Interviewer: What is the target?

Designer: A Streptomyces protein of peptidase inhibitor family I36, or possibly one domain of it.

Interviewer: The target sequence is MTRTPIRRRVAAVATTALLALGTGALSASPASAAPAGCPSGAACIYGGPDGSGGVTNQYWSRGVHKLYNQVGVHTVFNNQTDDWKFQLCRGSNGEDCDWTFYEGAWTDLDLTPFNSVIVSP

The starting binder, a nanobody numbered sequentially along its chain, is QVQLVESVGGLVQPGDSLRLSCAASGPTFGAFILAWFRQVPGKEREFVSHILAKGRTKYADSVEGRFTISRDSAKRTVYLQMNTLAPEDTAAYYCAALNPRTTSPEKAEGYGSWGQGTLVTVSS

The two are predicted to dock like this:
Amino acid sequence: MTRTPIRRRVAAVATTALLALGTGALSASPASAAPAGCPSGAACIYGGPDGSGGVTNQYWSRGVHKLYNQVGVHTVFNNQTDDWKFQLCRGSNGEDCDWTFYEGAWTDLDLTPFNSVIVSP
Amino acid sequence: QVQLVESVGGLVQPGDSLRLSCAASGPTFGAFILAWFRQVPGKEREFVSHILAKGRTKYADSVEGRFTISRDSAKRTVYLQMNTLAPEDTAAYYCAALNPRTTSPEKAEGYGSWGQGTLVTVSS
Repeated sequence: MTRTPIRRRVAAVATTALLALGTGALSASPASAAPAGCPSGAACIYGGPDGSGGVTNQYWSRGVHKLYNQVGVHTVFNNQTDDWKFQLCRGSNGEDCDWTFYEGAWTDLDLTPFNSVIVSP
Repeated sequence: QVQLVESVGGLVQPGDSLRLSCAASGPTFGAFILAWFRQVPGKEREFVSHILAKGRTKYADSVEGRFTISRDSAKRTVYLQMNTLAPEDTAAYYCAALNPRTTSPEKAEGYGSWGQGTLVTVSS
């Protein structure tokens, strides 16, 4: 009768090394993929470009929302549904809107000149 | 700025199918509204179809049911599948990318980048 097979979990050891520094599939296929972290139904501004810095602003409700201290390039992503639009405006009360993000649109944009956003159907 | 390159068109017979593709490239490429327009000489560019970043589509009445727009975001490519082609579909076909400052995604003036166009000829 053969004894229990020798349990060499040698293969299990190899997997730990892959996760040591994790990480980050900054997969750029990625260059075409929508940035992570913005919930479905929201419009989002990120802390930096290329989806970096995490979502710092989320917008869910219709109307004008003021922007404060948005300097430099940030990712903007309209992850809303039902054909809702997200606009970037130079005025602080939704005036002079230079950019319209249609459903699913995203890009990096210099937000320095913008002082409000509009969420609308 | 976005650069757009259409596939080669062709000469086909009535009832045939043809698939066009349009590759998009550029440093600020994100999820764009991409569209197909067509132009018969002596006429204005006519809207054919567009596709939003999340895949919502729209078609001109003259092509609905026969043409299908689709996109492959990983390849940065939009396609136009043209079925049941008729001589009336003979035109130069243009791929276009929406100007983000526009509110008119069905009008040619709303588009800021254009391909060079490709000829589709449906013989009779």

Where is the site?

Designer: Mainly along the target's strands from Asp98 to Leu109, including the turn at Tyr102 and Glu103, and a nearby loop carrying Asp83. Every structure and binding effect here is inferred by computation, not observed.

Interviewer: What does Pro105Arg do in the binder's CDR3?

Designer: It gives a predicted gain and enters the parent sequence. Proline rests against the target's Tyr102. Arginine keeps that contact and adds a salt bridge to Asp83, so a long, positive side chain seems to suit this acidic patch.

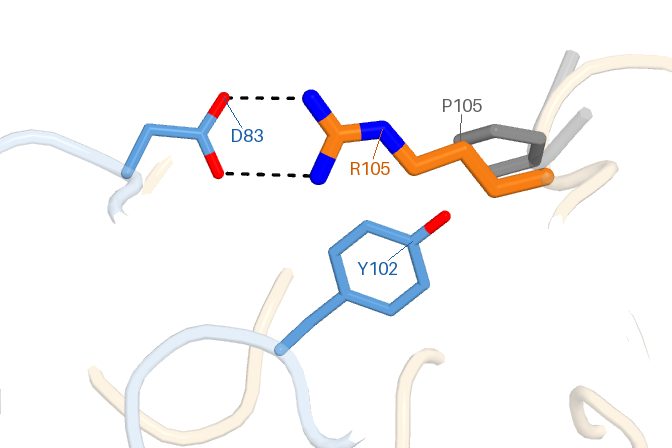
Pro105Arg beside target Asp83 and Tyr102, with the old side chain gray, the new one orange and target residues blue. Only one of the repeated predictions is pictured each time, with dashes for its possible hydrogen bonds; only those that persist from model to model count as bonds in the text.

Interviewer: And Arg101Met, in the same loop?

Designer: The prediction is essentially unchanged, so arginine stays. It lies against the target's Trp99, while methionine lies against Asp98. A long neutral chain apparently serves about as well.

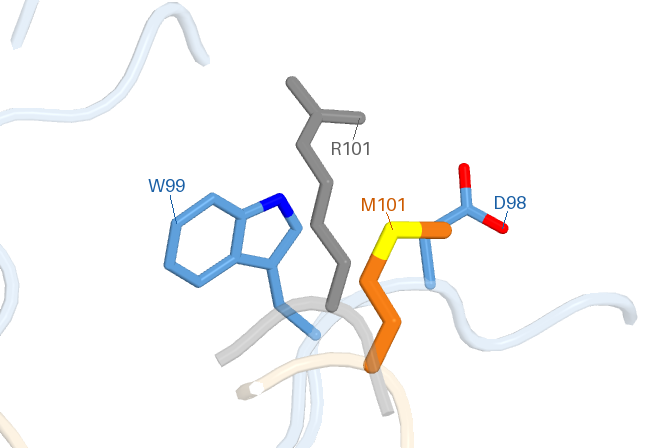
Arg101Met with target Asp98 and Trp99.

Interviewer: What about its neighbor, Thr102Ser?

Designer: That is a large predicted gain, and it is carried forward. Threonine only grazes the target's Thr100, whereas serine's backbone hydrogen-bonds to Tyr102, replacing a bond from the binder's Thr103. In CDR1, the binder's Gly30 and Ala31 gain backbone hydrogen bonds with target Trp106, and Ala31 meets Thr107. Removing threonine's branch may let the loops settle better against the strands.

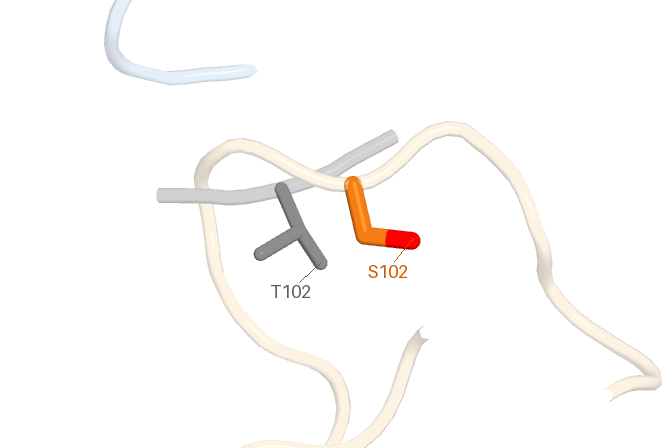
Thr102Ser, with no target residue near enough to draw.

Interviewer: How does Arg56Tyr fare in CDR2?

Designer: A large loss is predicted, so the parent sequence stands. Arginine touches the target's Asp82 and Asp83 and forms a salt bridge with Glu103. Tyrosine merely leans on Glu103, and the binder's Lys54 loses its hydrogen bond to Asn79. The rigid ring may fit poorly among these loops.

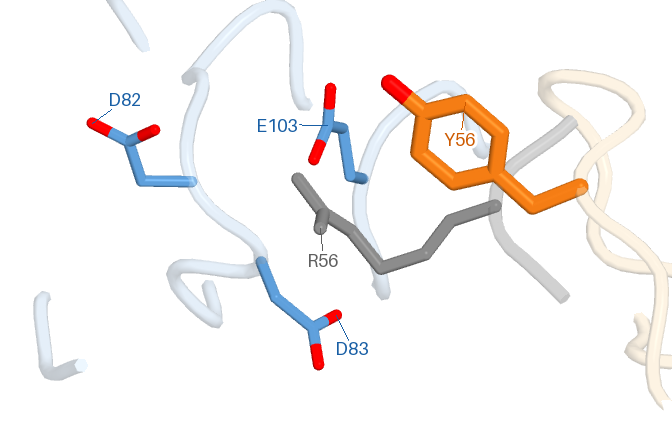
Arg56Tyr with target Asp82, Asp83 and Glu103.

Interviewer: What comes of Gly30Asn in CDR1?

Designer: A predicted gain, which the parent sequence takes on. The backbone bond to the target's Trp106 persists, and asparagine also nestles against that residue, probably covering surface that glycine cannot.

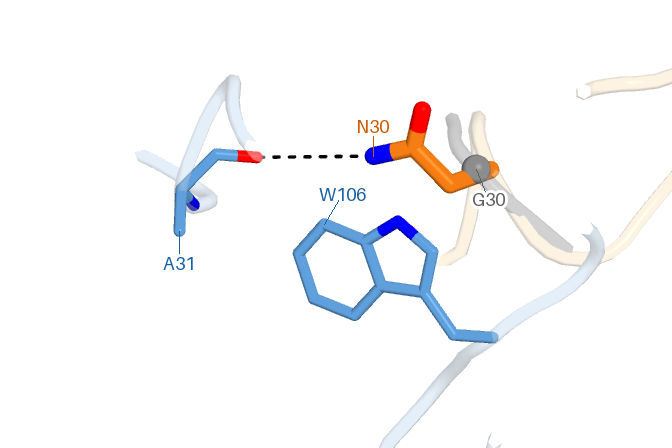
Gly30Asn with target Ala31 and Trp106.

Interviewer: And Pro27Thr, earlier in that loop?

Designer: It makes no appreciable predicted difference, and proline remains. Both residues just brush the target's Thr107, so the new hydroxyl seems to find little to do.

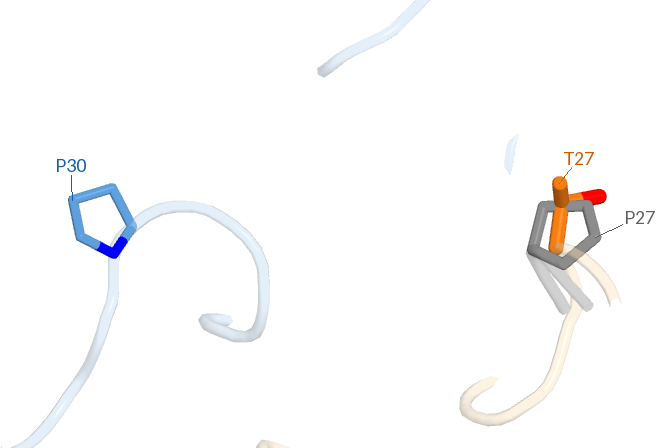
Pro27Thr with target Pro30.

Interviewer: Back in CDR3, what does Arg105Asp do?

Designer: It brings a large predicted loss and is dropped. Aspartate gives up both the salt bridge to the target's Asp83 and the contact with Tyr102. The binder's Arg56 now bridges to Asp83, while Lys54 loses a backbone bond to Glu103. A short, negative side chain is probably repelled here.

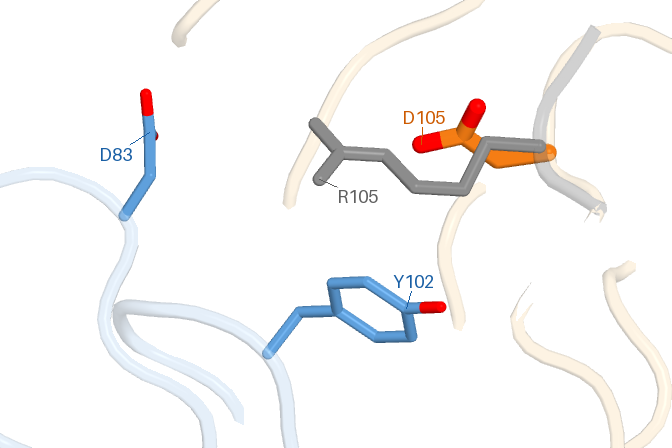
Arg105Asp with target Asp83 and Tyr102.

Interviewer: How about Pro27Glu in CDR1?

Designer: This variant is predicted to be level with the parent sequence, which keeps proline. The faint touch on target Thr107 disappears, and glutamate finds no lasting partner. The position looks peripheral.

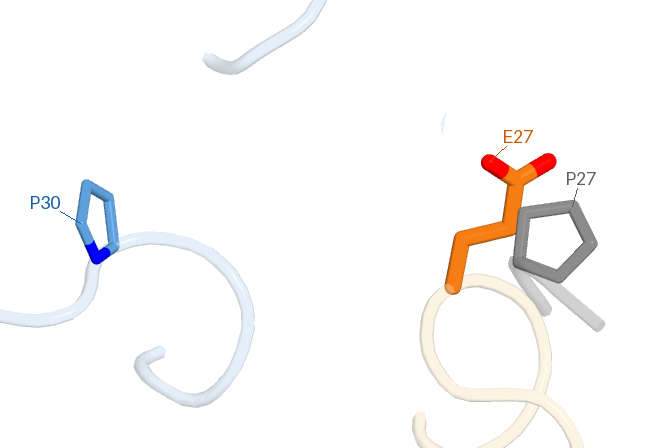
Pro27Glu with target Pro30.

Interviewer: What happens with Leu98Thr in CDR3?

Designer: Neither gain nor loss is predicted, and leucine is retained. The shorter threonine no longer reaches the target's Tyr102. The binder's Ala53 also leaves Ala105, and its Arg101 approaches the like-charged target Arg90. The contacts don't explain why this costs so little.

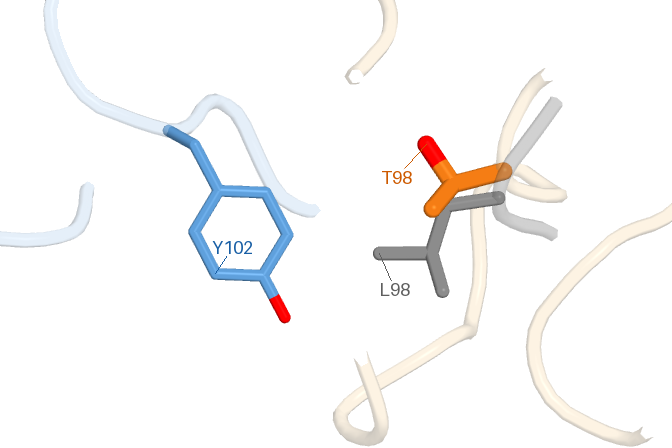
Leu98Thr with target Tyr102.

Interviewer: And Thr28His in CDR1?

Designer: Histidine yields a predicted gain and joins the parent sequence. Threonine hardly reaches the target's Thr107, but histidine hydrogen-bonds to it and packs against both it and Trp99. A polar ring can do both jobs, which plausibly outweighs losing the bond between binder Lys54 and target Asn79.

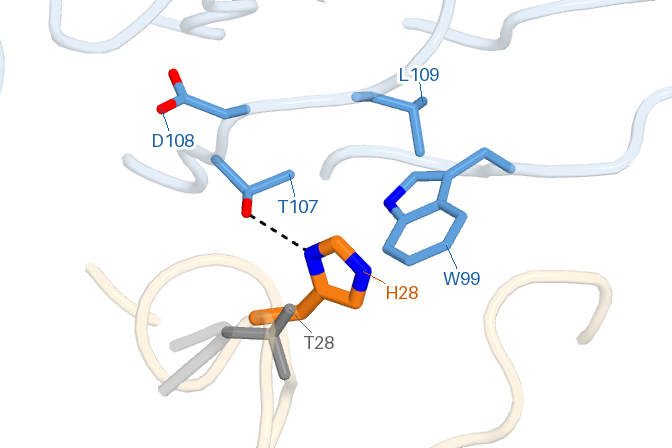
Thr28His with target Trp99, Thr107, Asp108 and Leu109.

Interviewer: What does Asn30Trp do nearby?

Designer: The result is a predicted loss, so asparagine stays. Tryptophan preserves the backbone bond and packing with target Trp106, adds a hydrogen bond to the backbone of the target's Ala31, and touches its Ser32. Those additions don't account for the loss, though the bulky ring may be awkward to accommodate.

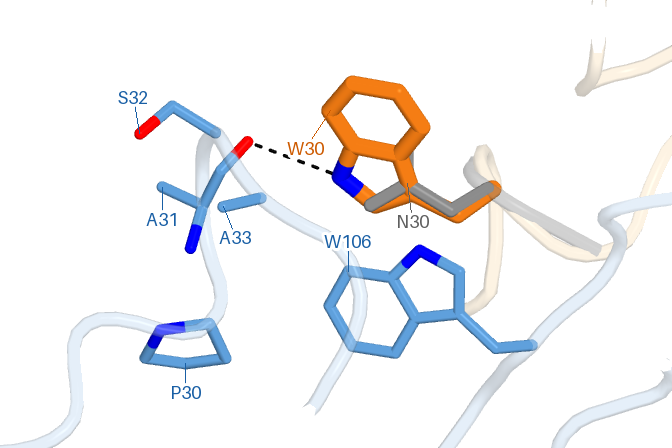
Asn30Trp with target Pro30, Ala31, Ser32, Ala33 and Trp106.

Interviewer: How does Leu52Lys compare, in CDR2?

Designer: It is predicted to be about even, and is not kept. Lysine lies against the target's Tyr102 as leucine does and forms a salt bridge with Asp83, but the binder's Arg105 loses its own bridge there. The acid appears simply to swap partners.

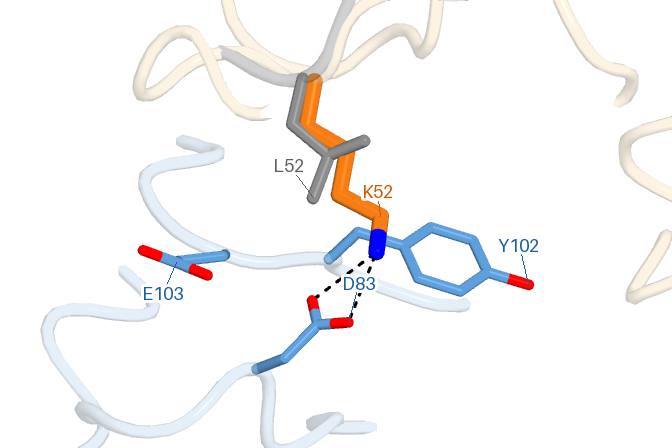
Leu52Lys with target Asp83, Tyr102 and Glu103.

Interviewer: And Ser102Asn in CDR3?

Designer: The prediction holds steady, leaving serine in place. Either residue bonds to the target's Tyr102 through its backbone. Asparagine, like serine, has no branch next to the backbone, which fits the idea that threonine's shape is the hindrance.

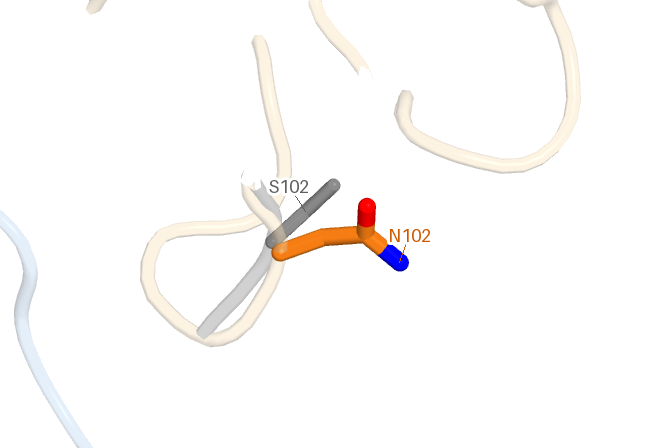
Ser102Asn, with no target residue near enough to draw.

Interviewer: What about Arg56Val in CDR2?

Designer: There is no real predicted change, and arginine remains. Valine forfeits the contact with target Asp83 and the salt bridge to Glu103, gaining nothing steady. That bridge therefore looks dispensable, and tyrosine's predicted loss more likely reflects its ring than the missing charge.

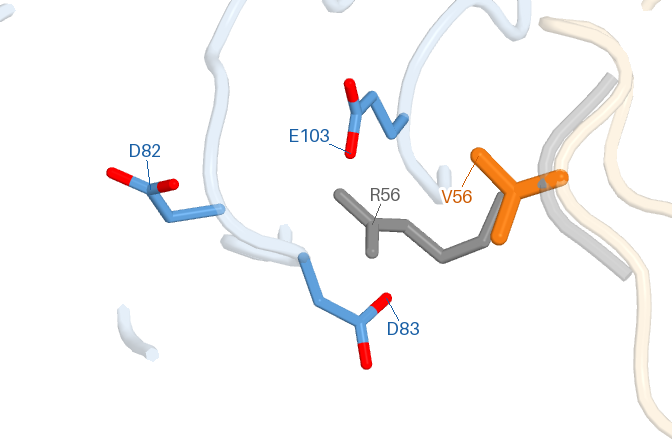
Arg56Val with target Asp82, Asp83 and Glu103.

Interviewer: What is the effect of Thr103Pro in CDR3?

Designer: The substitution is predicted to be neutral and is set aside. Threonine skims the target's Thr100 and Tyr102, and proline skims only Tyr102, so little seems to depend on this side chain.

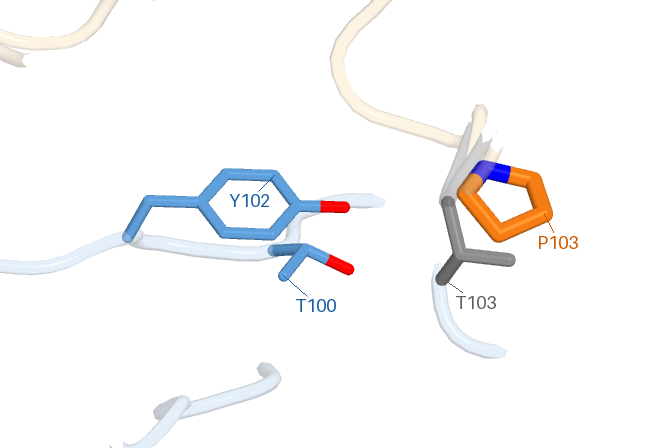
Thr103Pro with target Thr100 and Tyr102.

Interviewer: And Lys54Arg in CDR2?

Designer: It comes out much the same in the prediction, so lysine stays. Lysine rests on the target's Glu103, bonded backbone to backbone. Arginine instead forms a salt bridge with Glu103, hydrogen-bonds to Asn79 and the backbone of Gln80, and touches Gly104. The cost of shedding water may offset these polar contacts.

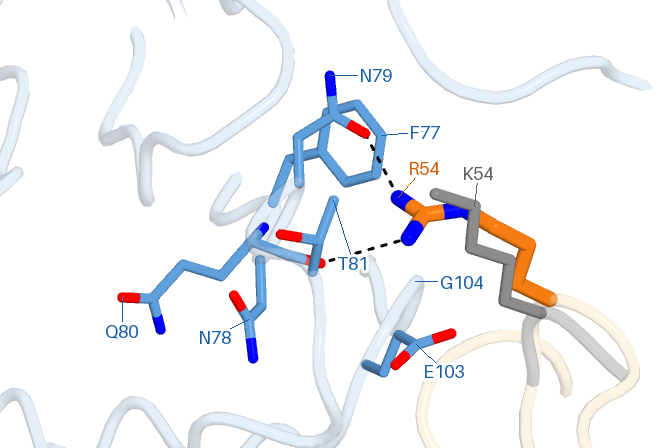
Lys54Arg with target Phe77, Asn78, Asn79, Gln80, Thr81, Glu103 and Gly104.

Interviewer: Which design is best overall?

Designer: The one carrying Thr28His/Gly30Asn/Thr102Ser/Pro105Arg, a large predicted gain over the start, with a confidently modelled interface. Its sequence is QVQLVESVGGLVQPGDSLRLSCAASGPHFNAFILAWFRQVPGKEREFVSHILAKGRTKYADSVEGRFTISRDSAKRTVYLQMNTLAPEDTAAYYCAALNPRSTSREKAEGYGSWGQGTLVTVSS

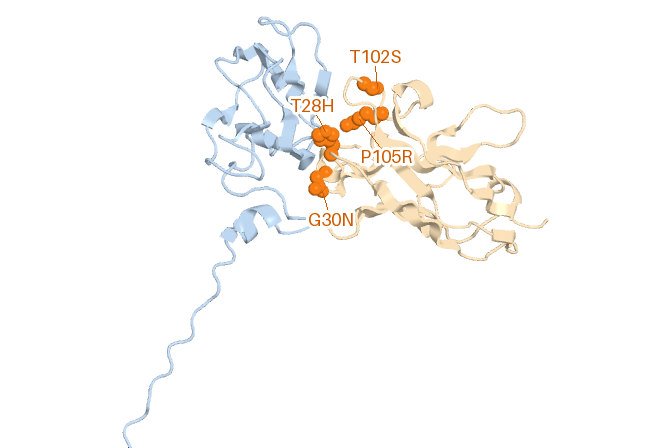
The final complex, with the target pale blue, the binder pale orange and side chains that differ from the start as orange spheres.

Interviewer: So what does this target want from a binder?

Designer: The predictions favor backbone pairing along its strands: binder positions 30 and 31 with target Trp106, and Pro100 with target Thr100. The binder's Ile33, Leu52 and Leu98 gather around target Tyr102, although the leucines tolerate some change.

Among binder side chains, they favor histidine at 28 to reach Trp99 and Thr107, a modest residue such as asparagine at 30, serine or asparagine at 102, and arginine at 105 facing Asp83 and Tyr102. Positions 27, 54, 101 and 103 accept the substitutions tried.

They disfavor aspartate at 105, threonine at 102, and bulky rings such as tryptophan at 30 or tyrosine at 56. Extra contacts alone do not ensure a predicted gain, particularly when a new salt bridge only displaces an existing one.